Antibody mutations against a RusA family endodeoxyribonuclease

A tryptophan lies on one of the strands of this site, a broad aromatic side chain among hydrophobic, basic and acidic neighbours. It belongs to the target, a RusA family crossover junction endodeoxyribonuclease from Phenylobacterium sp., and the binder was an antibody Fv. All structures and binding outcomes here were estimated by computation, and none was measured.

Target sequence: MIILPYPPSVNRNLRTVGGRPILSAPYRAWRTEAEAAIKAQGAQPIAGRYDLTIWATAPDKRRRDLDNLIKPISDALVRAGVVVDDSLMRALSIRWTEKIQPGGRVVLKVEESA

Starting antibody: VH: EVQLVESGGGLVQPGGSLRLSCAASGFTSIYSFIHWVRQAPGKGLEWVGWILPAYDDTDYADSVKGRFTISADTSKNTAYLQMNSLRAEDTAVYYCARLNNYLDYWGQGTLVTVSS VL: DIQMTQSPSSLSASVGDRVTITCRASQDVMTLLAWYQQKPGKAPKLLIYSARRLQSGVPSRFSGSGSGTDFTLTISSLQPEDFATYYCQQDNSFPFTFGQGTKVEIK

The predicted pose of the binder on its target:
């Protein structure tokens, strides 16, 4: 399993500068931290198709869309080299835990597809 | 080599308290879920709770919630199960196990007997 | 919580027999199911993960099948060292719950 910090809120992509979208500073910082955390945990790479399971613990009681976590997490897995490309994802399941914890977190199970 | 060793089991009276230890070696437990699983004599496996030490994040089975507390000392690579208000139905062998996608490494267990 | 129900509770078989053990989940767990072997006085040992995948070092006579709610562990040719109790476990939702166990006795 891989444990990551909870991704920052990225509503509607980012800032727009000169008509181009750019990643927010909080998101870029999170992505760097997530990549480092994956490498520190010694996650083994998967070359083929994979299944992804996500358990999310919310940082607070605010309303949050669970599906907004998928893209940051998938990006972090690709960038850290755990998976080759997110098009190889065969199955995805995502759920909230019943817990709220300051700062929040996400737990990932990434497994080679049968 | 990954190892988990439980200790601290024994005989205790109902209403009493006991603290179990789970000493880990061969891996750094801060990023691993450490689970407690118990087995009453002649019975099946029952999940008790877990800790994720990096976030001090715990959860418990309803049967022990409010009576049991799981903690960790990451400097000692050790998890603890504090058991309070013990009952006869808490009599079991207590295992600790590492969650790495699945419970791949288990200790040998420590027996707790709650008897009046 | 997801309830896991195993069948049978116990069985007796001869060396060389094919043995099947079933596990039913109260909710869909997809393929997020593991099988464990426990010998008397020992800790459980992982046999099968992701419903069908054989853990390293486990003999190939063990196999798993199923998805959703119905799962099977098969021992293709029972050996004397397979005398044990077998447990299924779902890992779809916390808490990860176990079946009640199936005791396999060798005649």
């Amino acid at each position: 399993m891989i444990i990551l910090p909870y991704p920052p809120s990225v509503n509607r992509n980012l800032r727009t500068v000169g008509g181009r979208p750019i990643l927010s500073a909080p998101y870029r910082a999170w992505r760097t931290e997530a990549e480092a955390a994956i490498k520190a945990q010694g996650a083994q790479p998967i070359a083929g198709r994979y299944d992804l399971t996500i358990w999310a613990t919310a940082p607070d009681k605010r309303r949050r869309d669970l599906d907004n976590l998928i893209k940051p997490i998938s990006d972090a897995l690709v960038r850290a080299g755990v998976v080759v490309d997110d098009s190889l994802m065969r199955a995805l399941s995502i759920r909230w835990t019943e817990k709220i914890q300051p700062g929040g977190r996400v737990v990932l199970k990434v497994e080679e597809s049968a | 080599e990954v190892q988990l060793v439980e200790s601290g089991g024994g005989l205790v009276q109902p209403g009493g308290s006991l603290r179990l230890s789970c000493a880990a070696s061969g891996f750094t437990s801060i990023y691993s879920f450490i689970h407690w699983v118990r087995q009453a004599p002649g019975k099946g496996l029952e999940w008790v709770g877990w800790i994720l030490p990096a976030y001090d994040d715990t959860d418990y089975a309803d049967s022990v919630k409010g009576r049991f507390t799981i903690s960790a000392d990451t400097s000692k690579n050790t998890a603890y199960l504090q058991m309070n208000s013990l009952r006869a139905e808490d009599t079991a062998v207590y295992y600790c196990a590492r969650l790495n996608n699945y419970l791949d490494y288990w200790g040998q267990g420590t027996l707790v007997t709650v008897s009046s | 919580d997801i309830q896991m129900t195993q069948s049978p509770s116990s069985l007796s078989a001869s060396v060389g027999d094919r043995v099947t053990i079933t596990c039913r989940a109260s909710q869909d767990v997809m393929t997020l199911l593991a099988w464990y072997q426990q010998k008397p006085g020992k800790a459980p040992k992982l046999l099968i993960y992701s419903a069908r995948r054989l853990q390293s070092g486990v003999p190939s006579r063990f196999s798993g099948s199923g998805s959703g709610t119905d799962f099977t562990l098969t021992i293709s040719s029972l050996q004397p060292e397979d005398f044990a109790t077998y447990y299924c476990q779902q890992d779809n939702s916390f808490p990860f719950t176990f079946g009640q166990g199936t005791k396999v006795e060798i005649k």

Numbering runs sequentially along each chain. Antibody residues are marked heavy or light, and unmarked residues, such as that tryptophan, W55, are the target's. Each mutant was made from and compared with the template, the best design up to that point.

In the starting model, heavy F33, L52, Y55 and L99 covered a patch formed by M1, I3, V107 and the stem of R105, while heavy D57 paired with K99 and R105. Light F94 lay against W55, and light D91 formed a salt bridge with K109.

The first mutant, heavy Y31N/N101Y with light N92Y, scored below the starting design. Heavy Y31 had rested against Q41, heavy N101 had hydrogen bonded to M1 and K109, and light N92 to W55 and R95. The model could not place the mutant reliably, so there were no new contacts to interpret, and no single mutation could be blamed.

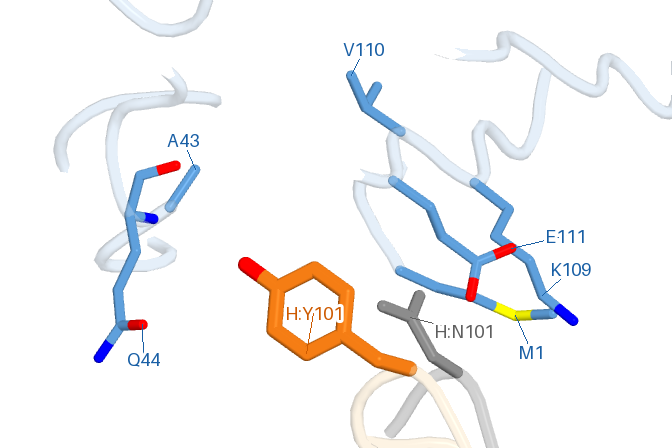
Heavy N101Y laid onto the earlier pose near M1, K109 and E111, with the old side chain gray, the new one orange and target residues blue. Throughout, dashed lines are the polar contacts of just the one model drawn; only those that persist from model to model count as bonds in the text.

Heavy T28N with light L32E/N92Y gave a better predicted binder. Light L32, in CDR-L1, had only grazed the target, whereas the glutamate formed a salt bridge with K109. Light Y92, in CDR-L3, kept the backbone hydrogen bonds to W55 and R95 and traded a side-chain hydrogen bond for packing against R95. Heavy position 28 made no lasting contact in either form. Some contacts elsewhere faded, but an acid beside a lysine and a ring along an arginine plausibly outweighed them. All three mutations entered the template.

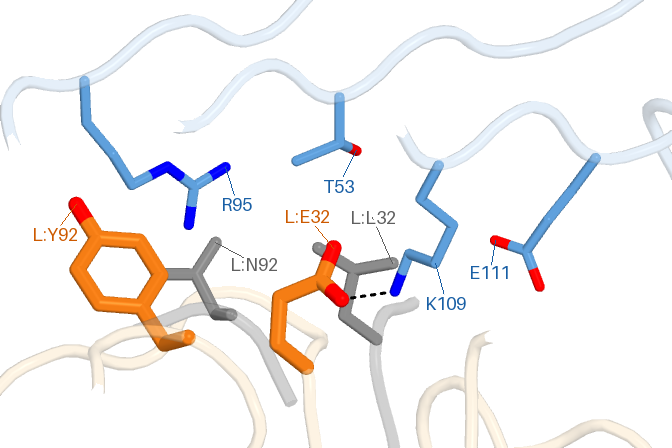
Light N92Y and L32E with target T53, R95, K109 and E111.

With heavy N101G, the predicted effect was strongly negative. This CDR-H3 asparagine had hydrogen bonded to the M1 backbone and lain against M1 and K109. Glycine removes the side chain and loosens the loop, and either could explain why no dependable binding mode emerged.

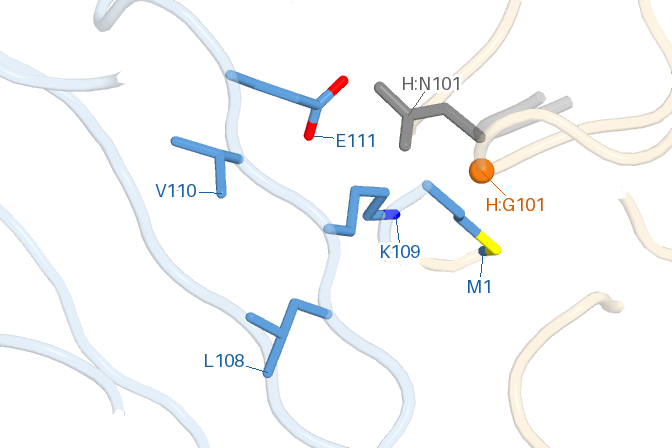
Heavy N101G laid onto the earlier pose beside target M1, K109 and E111.

Heavy Y55D/D57E/N101M was much less likely to bind, by the model, and its position on the target was uncertain. It put a charge where heavy Y55 had covered I3, lengthened the CDR-H2 acid that paired with K99 and R105, and removed the amide that had bonded to the M1 backbone. Any of these could have been costly.

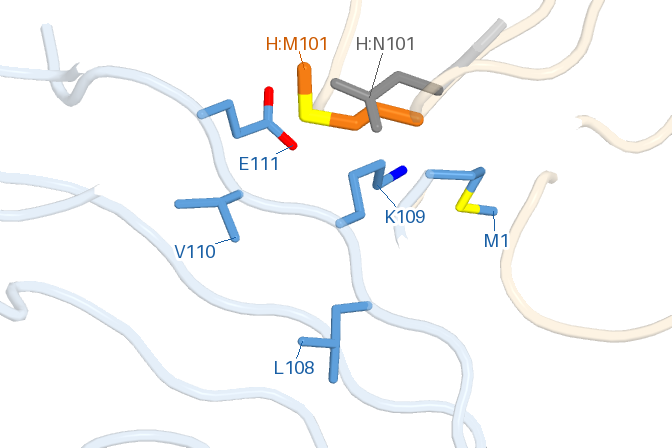
Heavy N101M with target M1, K109, V110 and E111.

The combination of heavy Y102W and light F94V scored far below the template. Heavy Y102 had hydrogen bonded to E111, and light F94 had lain against W55. Tryptophan lacks the tyrosine hydroxyl, and valine offers much less surface than a phenyl ring. Without a trustworthy model of the complex, both explanations remained conjecture.

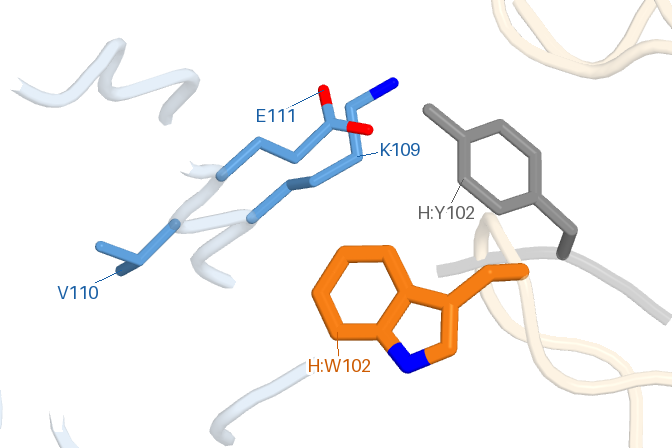
Heavy Y102W laid onto the earlier pose near target K109, V110 and E111.

Light D91G/P95R, both in CDR-L3, had a large positive predicted effect. Light D91 gave up its salt bridge with K109, and the new residues made only glancing contact, the glycine with W55 and the arginine with E98. The gains appeared elsewhere: light E32 settled against W55, light S50 hydrogen bonded to K109, and light R53 lay against E111, although a few contacts, including that of heavy N101 with K109, were lost. With light E32 already serving K109, the aspartate may have been dispensable, and changing a proline and adding a glycine may have let the loop reseat. Both mutations were carried forward, their separate contributions unknown.

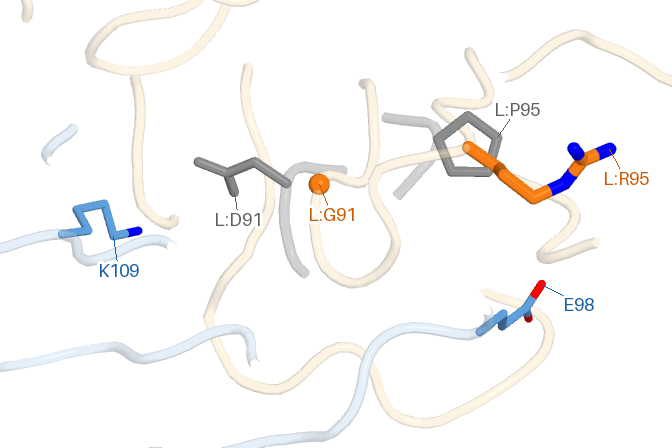
Light D91G and P95R with target E98 and K109.

Next, heavy D56R/Y102W with light G91W was a much poorer predicted binder. The light-chain tryptophan reached M1 and W55, while neither heavy-chain replacement made a firm contact. However, light F94 lost M1, and light R53 lost a salt bridge with D51. The bulky ring may have gained its contacts by displacing its neighbours, though the other mutations could also have contributed.

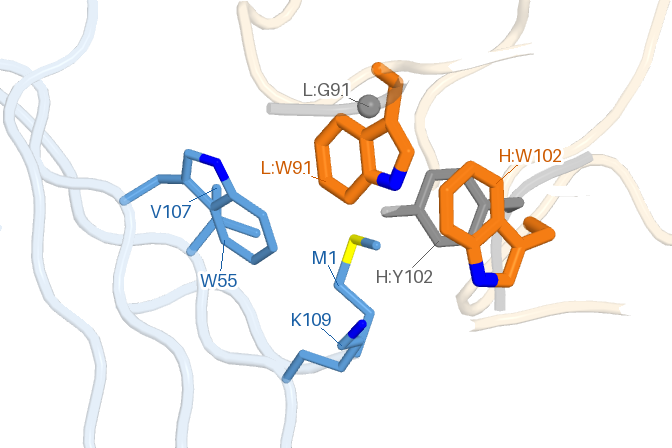
Light G91W and heavy Y102W with target M1, W55, V107 and K109.

For heavy L99N/N101F with light S93T, the predicted effect was negative. Heavy N101 by now only brushed E111, and the phenylalanine lay against M1, W55, V107 and K109. Yet heavy N99 largely lost the leucine's contact with M1, and light T93, like the serine, stayed clear of the target. The hydrogen bonds from heavy N100 to the M1 backbone and from light S50 to E111 disappeared, as did the bridge from light R53 to D51. Added hydrophobic contact apparently did not repay these losses.

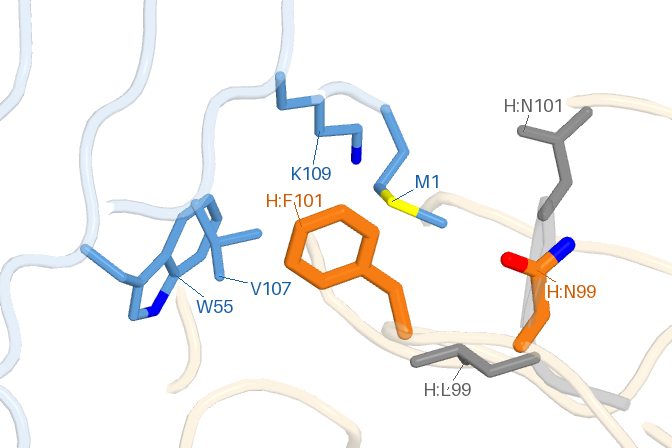
Heavy N101F and L99N with target M1, W55, V107 and K109, the old binder laid onto the new pose.

On its own, light R53A scored below the template. The CDR-L2 arginine had formed salt bridges with D51 and E111 and a hydrogen bond to the E112 backbone. Alanine kept none of these, suggesting that this acidic corner rewards a long, positively charged side chain.

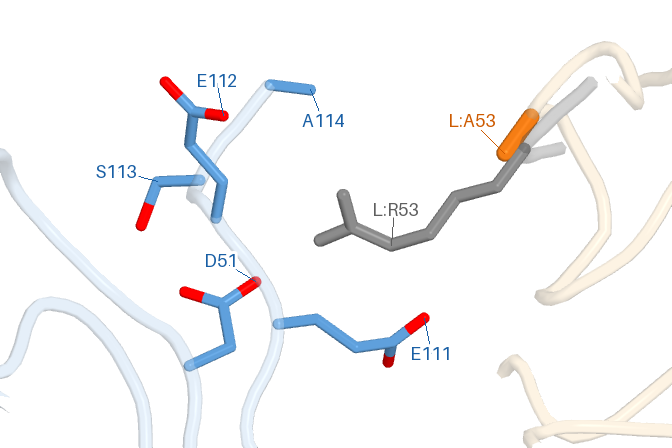
Light R53A with target D51, E111 and E112.

The mutant carrying heavy Y55V and light G91S/F94I was, by the model, far less likely to bind. Heavy Y55 had covered I3 and R105 and hydrogen bonded to the L4 backbone, and light F94 had spanned M1, W55 and V107. Both rings became smaller, branched side chains, while serine added a little bulk near W55. No convincing complex resulted, so hydrophobic character alone may not have been enough to replace the rings.

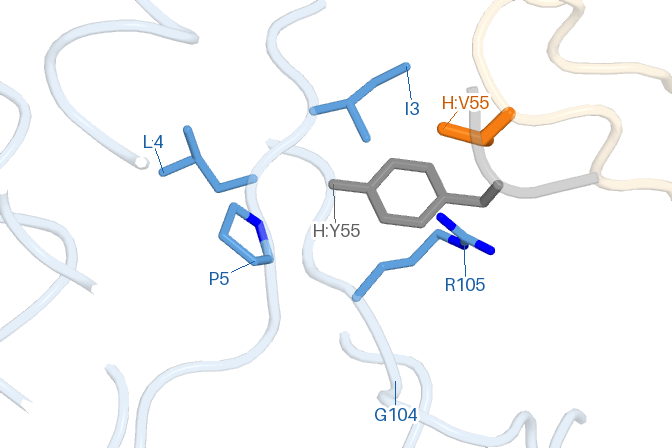
Heavy Y55V with target I3, L4, P5 and R105.

Light R53Q made a poorer predicted binder. Glutamine is fairly long and can donate hydrogen bonds, but it merely skimmed A114 and did not take over the arginine's interactions with D51, E111 or E112. Together with the alanine result, this implied that polarity was insufficient and that charge, reach or both mattered.

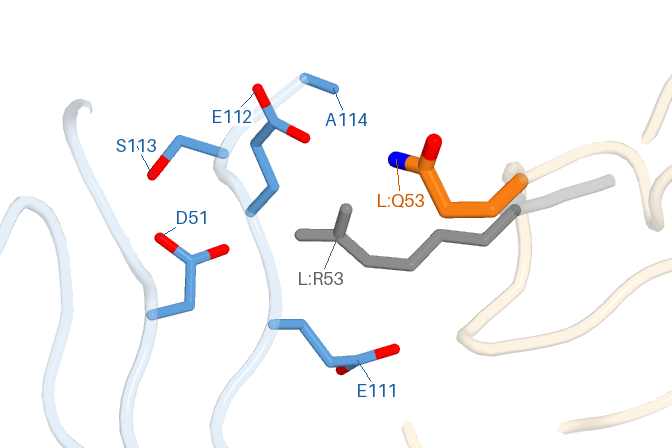
Light R53Q with target D51, E111, E112 and A114.

The predicted effect of light S50F was large and negative. The small CDR-L2 serine had hydrogen bonded to K109 and E111. Phenylalanine cannot do so and probably crowded these charged side chains, although the mutant could not be positioned well enough to show it.

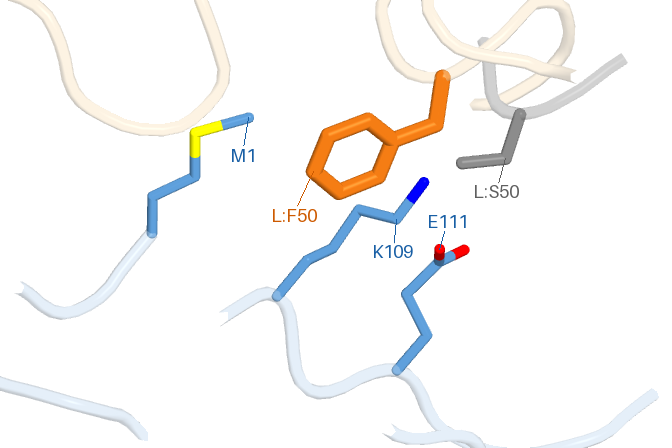
Light S50F with target M1, K109 and E111.

Light F94Y scored far below the template. The tyrosine lay against M1, W55 and V107, just as phenylalanine had, so the contacts did not explain the result. One possibility is that its hydroxyl was poorly accommodated in hydrophobic surroundings. The valine and isoleucine mutants had also fared badly, but only this one isolated the position.

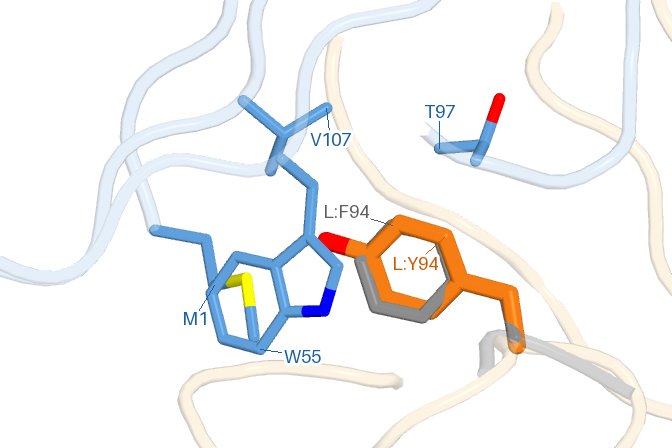
Light F94Y with target M1, W55, T97 and V107.

Light E32L/Y92N, which restored two starting residues, was less likely to bind in the model. Leucine lay against T53 and W55 but could not form the salt bridge with K109. Asparagine kept the backbone hydrogen bond to W55 and lost the packing against R95. A new hydrogen bond from heavy D57 to Q101 did not appear to compensate. This supported the glutamate and tyrosine as a pair, without separating their effects.

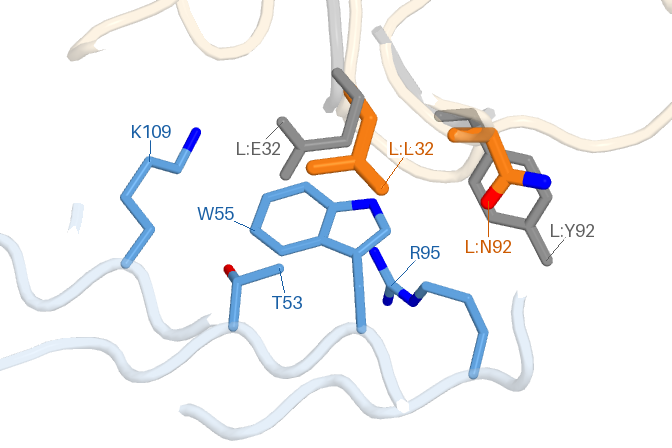
Light E32L and Y92N with target T53, W55, R95 and K109.

Heavy F33N/Y55E with light F94Q had a strongly negative predicted effect. The original rings had together covered M1, I3, W55, R105 and V107, and all were replaced with polar or charged side chains. The model found no settled arrangement, as might be expected when a largely hydrophobic surface loses its partners.

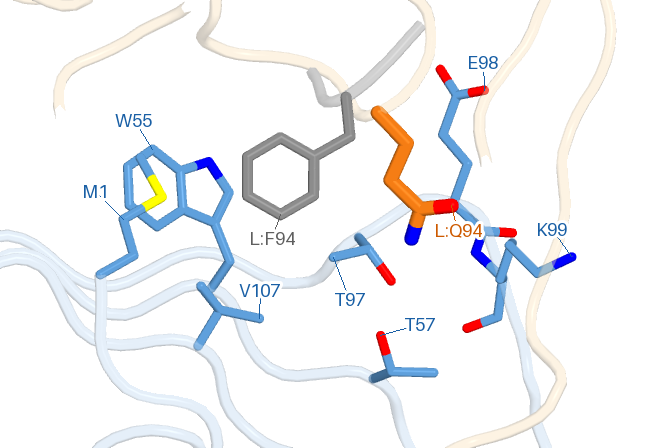
Light F94Q laid onto the earlier pose near target M1, W55 and V107.

Heavy Y31K scored about level with the template, which was retained. The CDR-H1 tyrosine had rested against Q41, on a helix, while the lysine made only a faint contact with I3. The contact with Q41 therefore seemed to contribute little.

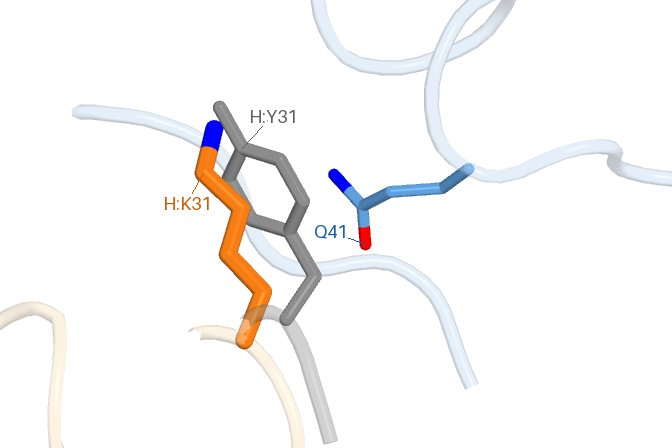
Heavy Y31K with target Q41.

Heavy L52N with light G91D was a far poorer predicted binder and could not be placed with confidence. The CDR-H2 leucine had lain against I3 and R105, a surface less suited to an amide. Light D91 had been tolerated in the starting design, but it now returned to an altered loop, with light E32 already paired to K109. Either mutation could have been responsible.

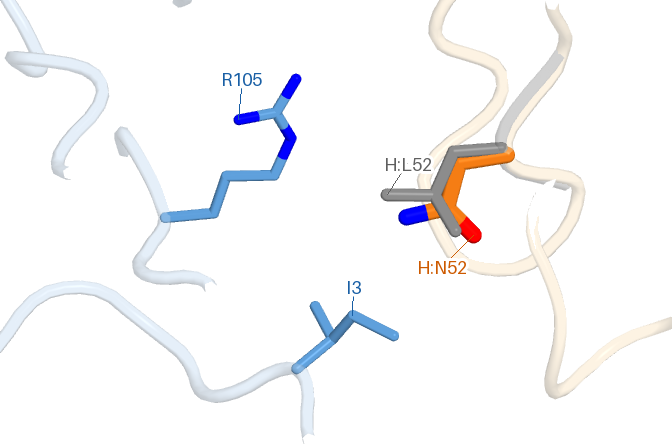
Heavy L52N laid onto the earlier pose beside target I3 and R105.

With light M30E, the antibody was more likely to bind, by the model. The CDR-L1 methionine had hardly reached S93 and R95, whereas glutamate hydrogen bonded to the serine and formed a salt bridge with the arginine. This lone mutation probably helped by matching a polar, positive edge of the site, and it was kept.

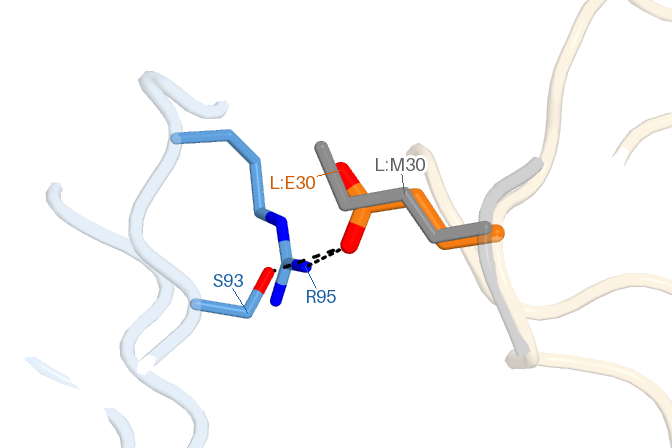
Light M30E with target S93 and R95.

That mutant was the best design overall, carrying heavy T28N and light M30E/L32E/D91G/N92Y/P95R. It was a far better predicted binder than the starting antibody, and its interface was modelled with confidence.

Final antibody: VH: EVQLVESGGGLVQPGGSLRLSCAASGFNSIYSFIHWVRQAPGKGLEWVGWILPAYDDTDYADSVKGRFTISADTSKNTAYLQMNSLRAEDTAVYYCARLNNYLDYWGQGTLVTVSS VL: DIQMTQSPSSLSASVGDRVTITCRASQDVETELAWYQQKPGKAPKLLIYSARRLQSGVPSRFSGSGSGTDFTLTISSLQPEDFATYYCQQGYSFRFTFGQGTKVEIK

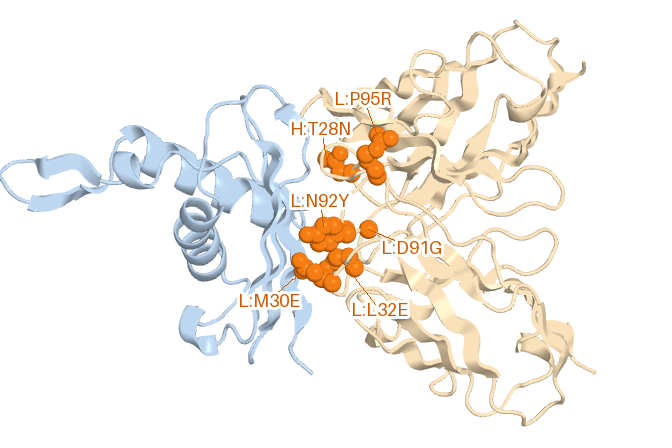
The whole final complex, with the target pale blue, the binder pale orange and side chains that differ from the start as orange spheres.

For this target, the predictions favor a hydrophobic centre bordered by matched charges. The surface of M1, W55 and V107 was best served by phenylalanine at light 94, where even tyrosine was costly. Heavy F33, L52, Y55 and L99 covered the adjoining patch, and mutants that replaced them fared worse, though always with other mutations present. Around this centre, the predictions favor glutamate at light 30 for S93 and R95, arginine at light 53 for D51 and E111, and a small hydrogen-bonding serine at light 50 for K109 and E111. Glutamate at light 32 and tyrosine at light 92 were supported together, as were glycine at light 91 and arginine at light 95. Heavy D57 supplied the acid for K99 and R105, while heavy 31 tolerated lysine.

The predictions argue against making the central rings smaller or more polar, putting bulk at light 50, or removing the charge at light 53. Every mutant that replaced heavy N101 or light G91 also scored lower, although only heavy N101G was tested alone. Large aromatics that gained contacts at these positions came with losses elsewhere, so a new contact should be judged by what happens to the whole interface.